# Editing a nanobody against a Clostridium perfringens ArsR family regulator

The target is an ArsR family transcriptional regulator from Clostridium perfringens.

Target sequence: MPKVICCESKDNILEIAIKDKYLSLKSLGLLFKLVNNENSITNRRKLKLETLDGDTSLASAFKELQKLGYLKVERNVIEQKGKIESFYKLGIFEI

Starting nanobody, numbered sequentially along its chain: DVQLQASGGGSVQAGGSLRLSCVASQNLDDFSRTGWYRQVPGSQRERVALINEDPQLYAGSVEGRFTISRDNAKNSIYLQMNNLKPEDSAVYYCRASGPGSYWGQGTQVTVSS

In silico complex, binder last:
Amino acid sequence: MPKVICCESKDNILEIAIKDKYLSLKSLGLLFKLVNNENSITNRRKLKLETLDGDTSLASAFKELQKLGYLKVERNVIEQKGKIESFYKLGIFEI
Amino acid sequence: DVQLQASGGGSVQAGGSLRLSCVASQNLDDFSRTGWYRQVPGSQRERVALINEDPQLYAGSVEGRFTISRDNAKNSIYLQMNNLKPEDSAVYYCRASGPGSYWGQGTQVTVSS
């Protein structure tokens, strides 16, 4: 399950995102939930329990955050031991 | 296609000022990100400043010295660079992205001691 990491200050991320006209309100809501889960472990199944949004809506919001440079989803295979380390990295990434 | 034209580079002594300009071929509101980047030979391009309606972000090394601004009527973004240091010497590029990724031609800034 991914760990949430903020690569920029939470305030900067949210102040920039709230003014981004290409970011839908559902994606802004997801971003807000994710930045408030910094250093916590979560995934889509756990986040779905915290919203009335369906699977398609939540998946669409995740894709939008990645497309617009607010989210990177990283999976690291640790030395071919079959272990996976996963991250939701939040920030102002290059797009 | 989107075109960006950067200008205003030059040579200046440390402590001096320069103002960079970048003119886009279309409305800057069409992009999620607009701003200035710089590159020293042998290094990756680094983000200097981003702007939308207001300045969004500055690199820590330039905060308080550089000011990014935008004039939508002229489809232009600017970078006012004050108290320049030799470390600021680089090729400066303007960029517009999201959707797409468009770079201006570089303009050289050289700051001598």

Every structure and every effect on binding described here is computed, not measured.

## Round 1: G100D

G100D, in CDR3, increases predicted affinity over the starting nanobody. Gly100 only grazes target Ile95, and Asp100 has no steady partner, so the benefit may be indirect. Elsewhere, binder Asp30 gains a salt bridge to target Lys21, while binder Arg33 loses a hydrogen bond. This variant becomes the template, the best design so far and the base for further edits.

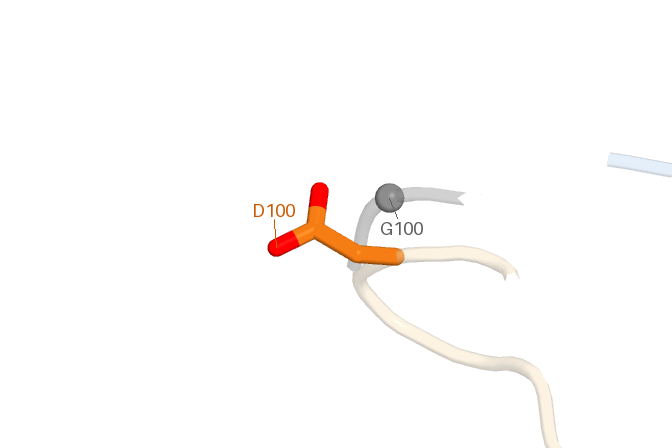
G100D, with the old side chain gray and the new one orange; target residues, otherwise blue, are too distant to appear. Here and below, any dashes link polar atoms that lie close in one sampled model; a bond that most other predictions lack is treated as absent in the text.

## Round 2: Q56E

The modelled interaction gets weaker with Q56E in CDR2. Both side chains rest against target Ile16, but the added negative charge may be unwelcome near target Glu15. Binder Asp30 also loses its salt bridge, and binder Arg33 changes partners. The template keeps Gln56.

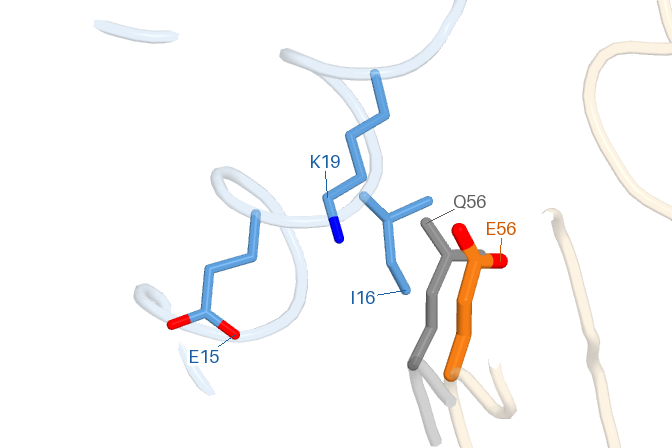
Q56E beside target Glu15, Ile16 and Lys19.

## Round 3: S32D, L57H and G98F

Together, S32D, L57H and G98F sharply decrease predicted affinity and are dropped. In the template, Ser32 hydrogen-bonds to target Asp20, Leu57 lies against target Asn12, and Gly98 skims target Tyr22 and Ile95. The variant cannot be placed reliably. An aspartate facing Asp20 could be repelled, but no single edit can be blamed.

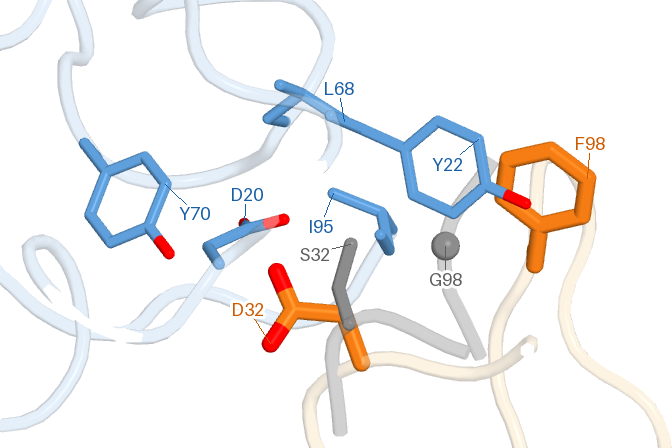
S32D and G98F overlaid on the template's pose, near target Asp20, Tyr22 and Ile95.

## Round 4: P55V

P55V, in CDR2, is expected to help. Pro55 makes no lasting contact, whereas valine settles against Glu15, Ile16 and Lys19 on a target helix. Covering this surface plausibly outweighs the loss of binder Gln56's packing and of binder Arg47's salt bridge to target Glu94. Val55 joins the template.

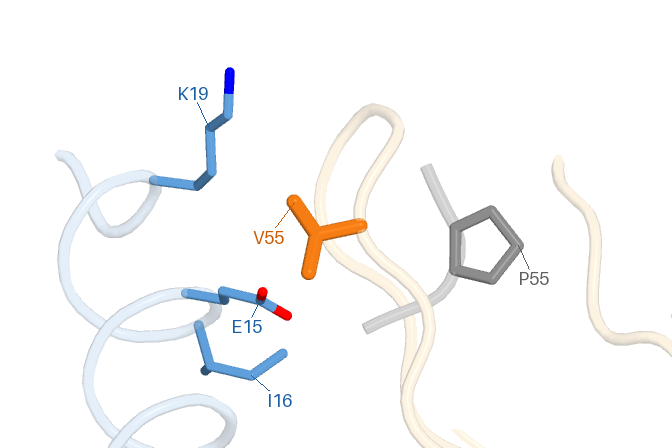
P55V beside target Glu15, Ile16 and Lys19, with the old binder laid onto the new pose.

## Round 5: F31L

With F31L in CDR1, the nanobody is predicted to bind more weakly. Phe31 just brushes target Tyr22, and leucine makes no steady contact. Farther off, binder Arg95 loses its bonds to target Glu94 and Ile95, suggesting that the ring helps position the binding loops. Phe31 stays.

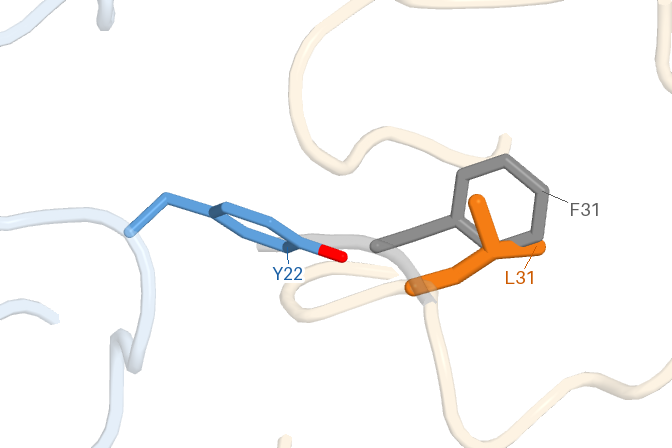
F31L near target Tyr22.

## Round 6: R33Y, S97R and P99W

Predicted affinity increases when R33Y, S97R and P99W are combined. In CDR1, Arg33 hydrogen-bonds to target Tyr70 and the backbone of target Leu68 and Phe93. Tyr33 gives up those bonds and lies against the hydrophobic target pair Ile16 and Ile92.

In CDR3, Ser97 touches target Ile95, whereas the longer Arg97 forms a salt bridge with target Asp20 and takes over the bond to Leu68. Trp99 keeps proline's contact with target Tyr22 and extends to target Lys67 and Leu68, while binder Asp100 now pairs with Lys67. This round cannot divide the credit, and all three edits enter the template.

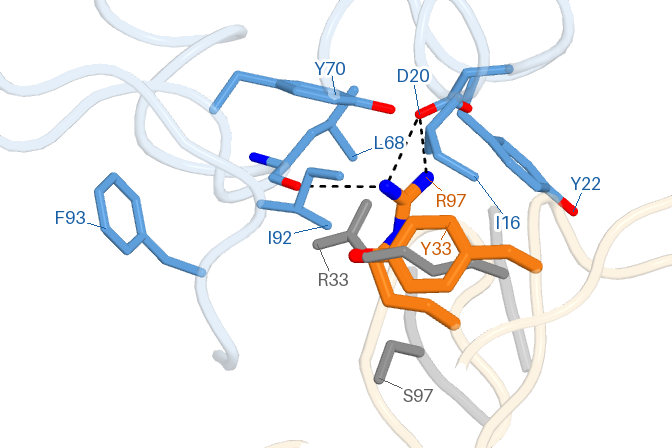
R33Y and S97R among target Ile16, Asp20, Leu68 and Ile92.

## Round 7: S32Y, N52M and G98L

The combination of S32Y, N52M and G98L is predicted to be very harmful and is discarded. No dependable binding arrangement emerges. The template's Ser32 sits snugly against target Asp20, while Asn52 and Gly98 only skim the surface. Crowding by larger side chains is plausible, though its source is unresolved.

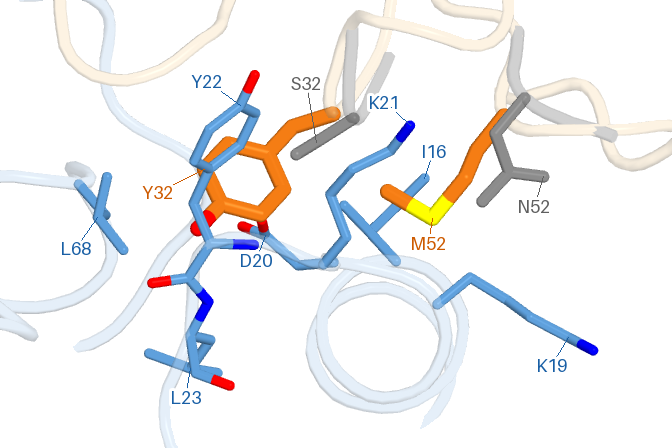
S32Y and N52M overlaid on the template's pose, near target Ile16, Lys19 and Asp20.

## Round 8: S101F

S101F, in CDR3, makes the modelled interaction much weaker. Serine hardly reaches target Ile95, while phenylalanine presses against both it and target Leu68. However, binder Arg97 loses its hydrogen bond to Leu68, and binder Trp99 loses its hold on target Lys67 and Leu68. The ring seems to displace more valuable contacts than it adds, so Ser101 stays.

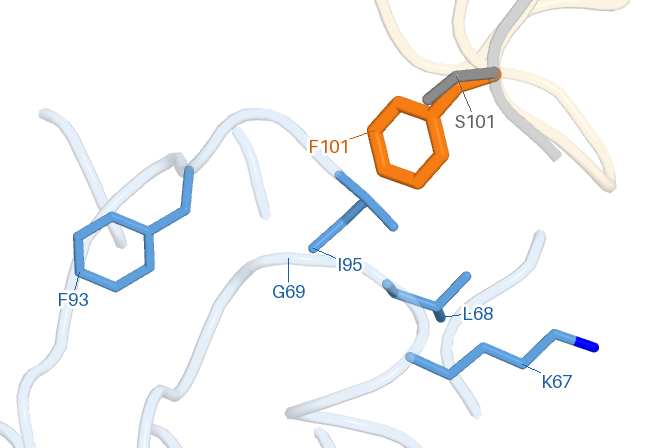
S101F near target Lys67, Leu68 and Ile95.

## Round 9: D30H, F31Y and S32T

The CDR1 edits D30H, F31Y and S32T are together expected to hurt. Thr32 preserves serine's contacts with target Asp20, and Tyr31 finds no steady partner. The backbone hydrogen bonds from binder positions 29 and 30 to target Lys21 and Tyr22 disappear, which suggests a shifted loop. The template is unchanged.

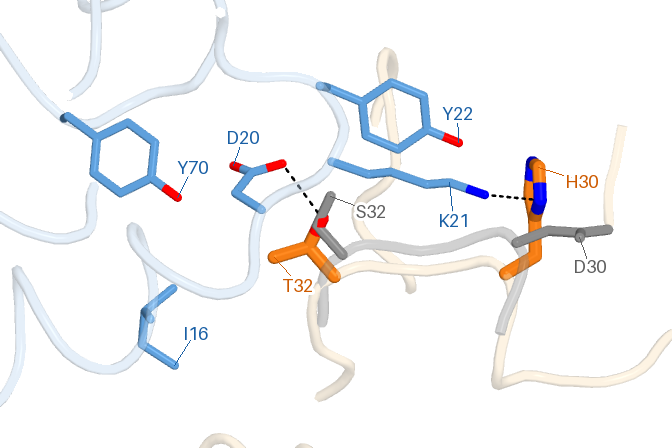
S32T and D30H beside target Asp20, Lys21 and Tyr22.

## Round 10: R97Y

Predicted affinity decreases steeply with R97Y, and the model finds no convincing placement. Tyrosine lacks the positive charge that Arg97 offers target Asp20, and its rigid ring may not reproduce the bond to target Leu68's backbone. The edit is rejected.

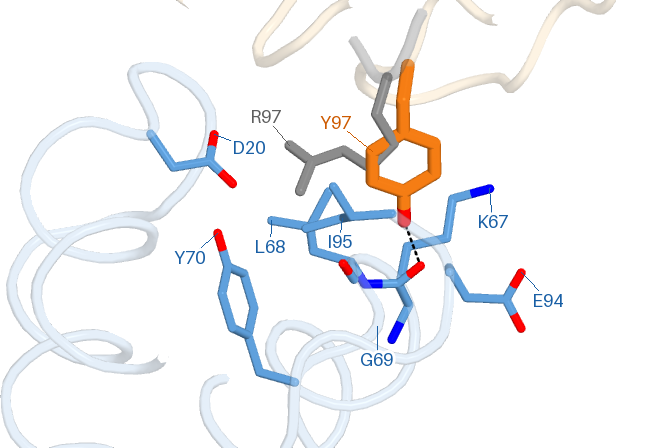
R97Y among target Asp20, Leu68 and Tyr70.

## Round 11: R97S

Restoring the original serine with R97S gives a nanobody predicted to bind far more weakly. Ser97 holds neither target Asp20 nor target Leu68. Since both a small and a bulky replacement fare badly, arginine's charge and reach probably matter, and the template retains it.

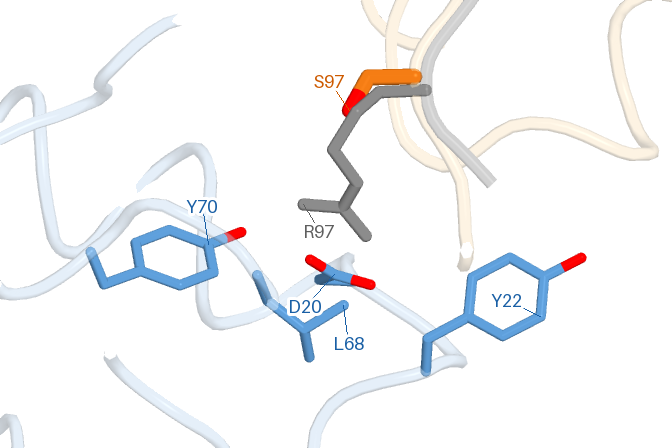
R97S near target Asp20, Tyr22 and Leu68.

## Round 12: D29L

D29L, in CDR1, is predicted to be harmless, with no clear gain. Leucine keeps the hydrogen bond to target Lys21, presumably because it comes from the binder's backbone. Asp29 remains in the template.

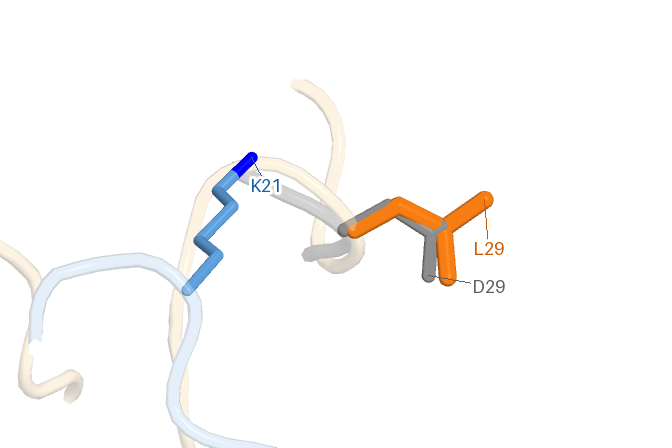
D29L beside target Lys21.

## Round 13: D30M

With D30M, predicted affinity is essentially unchanged. The backbone hydrogen bond to target Tyr22 survives, so the acidic side chain appears dispensable in this template. The edit is not carried forward.

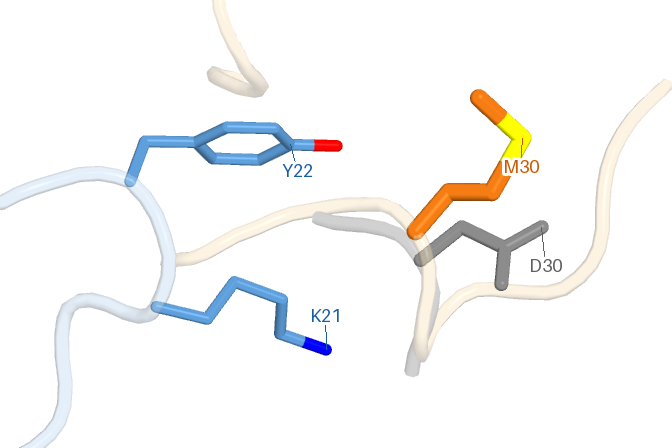
D30M beside target Lys21 and Tyr22.

## Round 14: E53D

The modelled interaction stays about as strong after E53D in CDR2. The shorter aspartate loses glutamate's salt bridge to target Lys19, perhaps cheaply because binder Asp54 also pairs with that lysine. The template keeps Glu53.

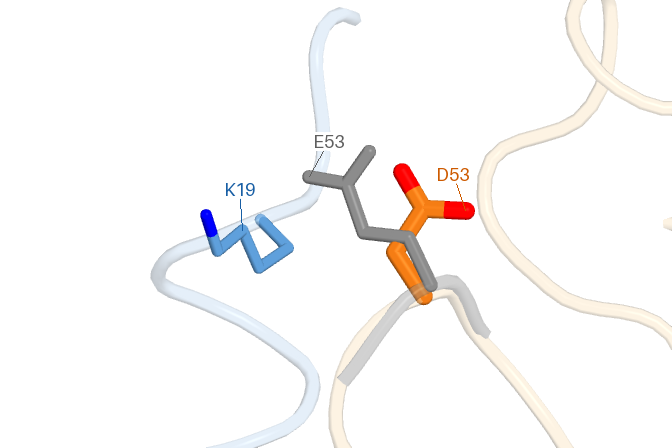
E53D near target Lys19.

## Round 15: S32W

S32W is expected to hurt badly, and it leaves no trustworthy model of the complex. Tryptophan removes the hydroxyl that bonds to target Asp20 and probably cannot fit in its place. This agrees with the earlier combinations, where only threonine preserves that contact. Ser32 stays.

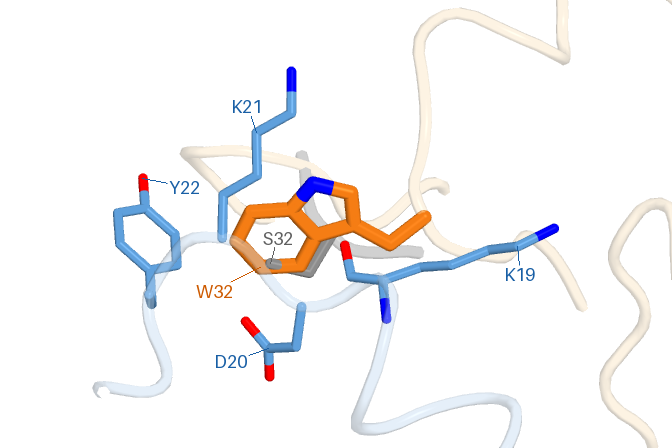
S32W beside target Lys19, Asp20, Lys21 and Tyr22.

## Round 16: Y33R, W99L and S101G

Applying Y33R, W99L and S101G together decreases predicted affinity. Arg33 regains its earlier hydrogen bonds but lacks tyrosine's contact with target Ile16. Leu99 reaches only target Tyr22, and Gly101 has no steady partner. The salt bridges from binder Arg97 to target Asp20 and from binder Asp100 to target Lys67 vanish, and new bonds to target Glu94 apparently do not compensate. None of the edits is kept.

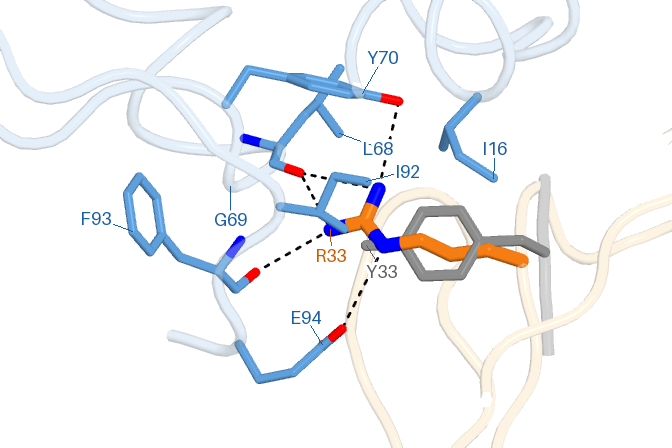
Y33R among target Ile16, Leu68, Tyr70, Ile92 and Phe93.

## Round 17: D30Y, Y33S and N52S

The variant with D30Y, Y33S and N52S is predicted to bind more weakly, so the template stands. Tyr30 keeps the backbone bond to target Tyr22, and Ser52, like asparagine, makes only glancing contact. Ser33 loses the packing against target Ile16 and Ile92, making it the likeliest cause, although it is not tested alone.

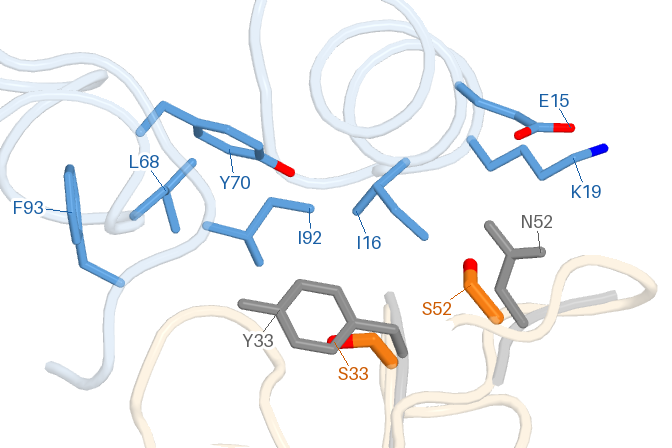
Y33S and N52S near target Ile16, Lys19 and Ile92.

## The final design

The best design is the template from round 6, carrying R33Y, P55V, S97R, P99W and G100D. It is predicted to bind far more tightly than the starting nanobody, and its interface is modelled with confidence.

Final sequence: DVQLQASGGGSVQAGGSLRLSCVASQNLDDFSYTGWYRQVPGSQRERVALINEDVQLYAGSVEGRFTISRDNAKNSIYLQMNNLKPEDSAVYYCRARGWDSYWGQGTQVTVSS

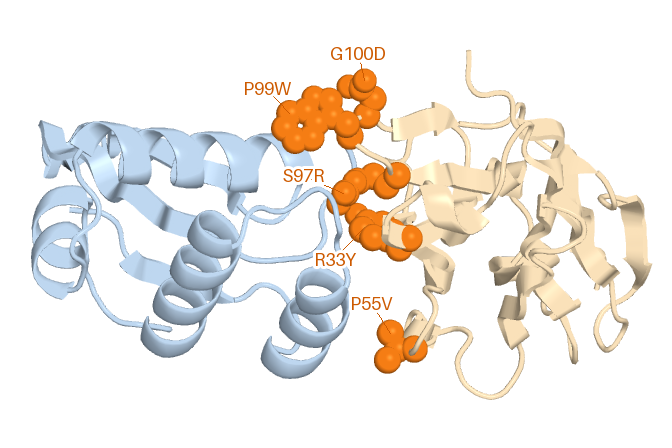
The final complex, with the target pale blue, the binder pale orange and the edited side chains as orange spheres.

## What this target wants from a binder

The predictions most clearly favor two binder residues facing target Asp20: a small hydroxyl side chain at 32 and a long, positive arginine at 97, which also bonds to target Leu68's backbone.

Around them, the models prefer hydrophobic cover. Binder Val55 meets the helix at target Glu15, Tyr33 spans target Ile16 and Ile92, and Trp99 covers target Tyr22, Lys67 and Leu68, though the evidence for these two aromatics comes from combined edits. Complementary charges complete the modelled interface, with binder Asp100, Asp54 and Arg47 pairing with target Lys67, Lys19 and Glu8, respectively.

Binder positions 29 and 30 bond through their backbone and accept some substitutions, and position 53 tolerates a shorter acid. The predictions argue against bulky rings at binder positions 32 and 101, glutamate at 56, leucine at 31, and trading away the contacts of Arg97 and Trp99 for new ones.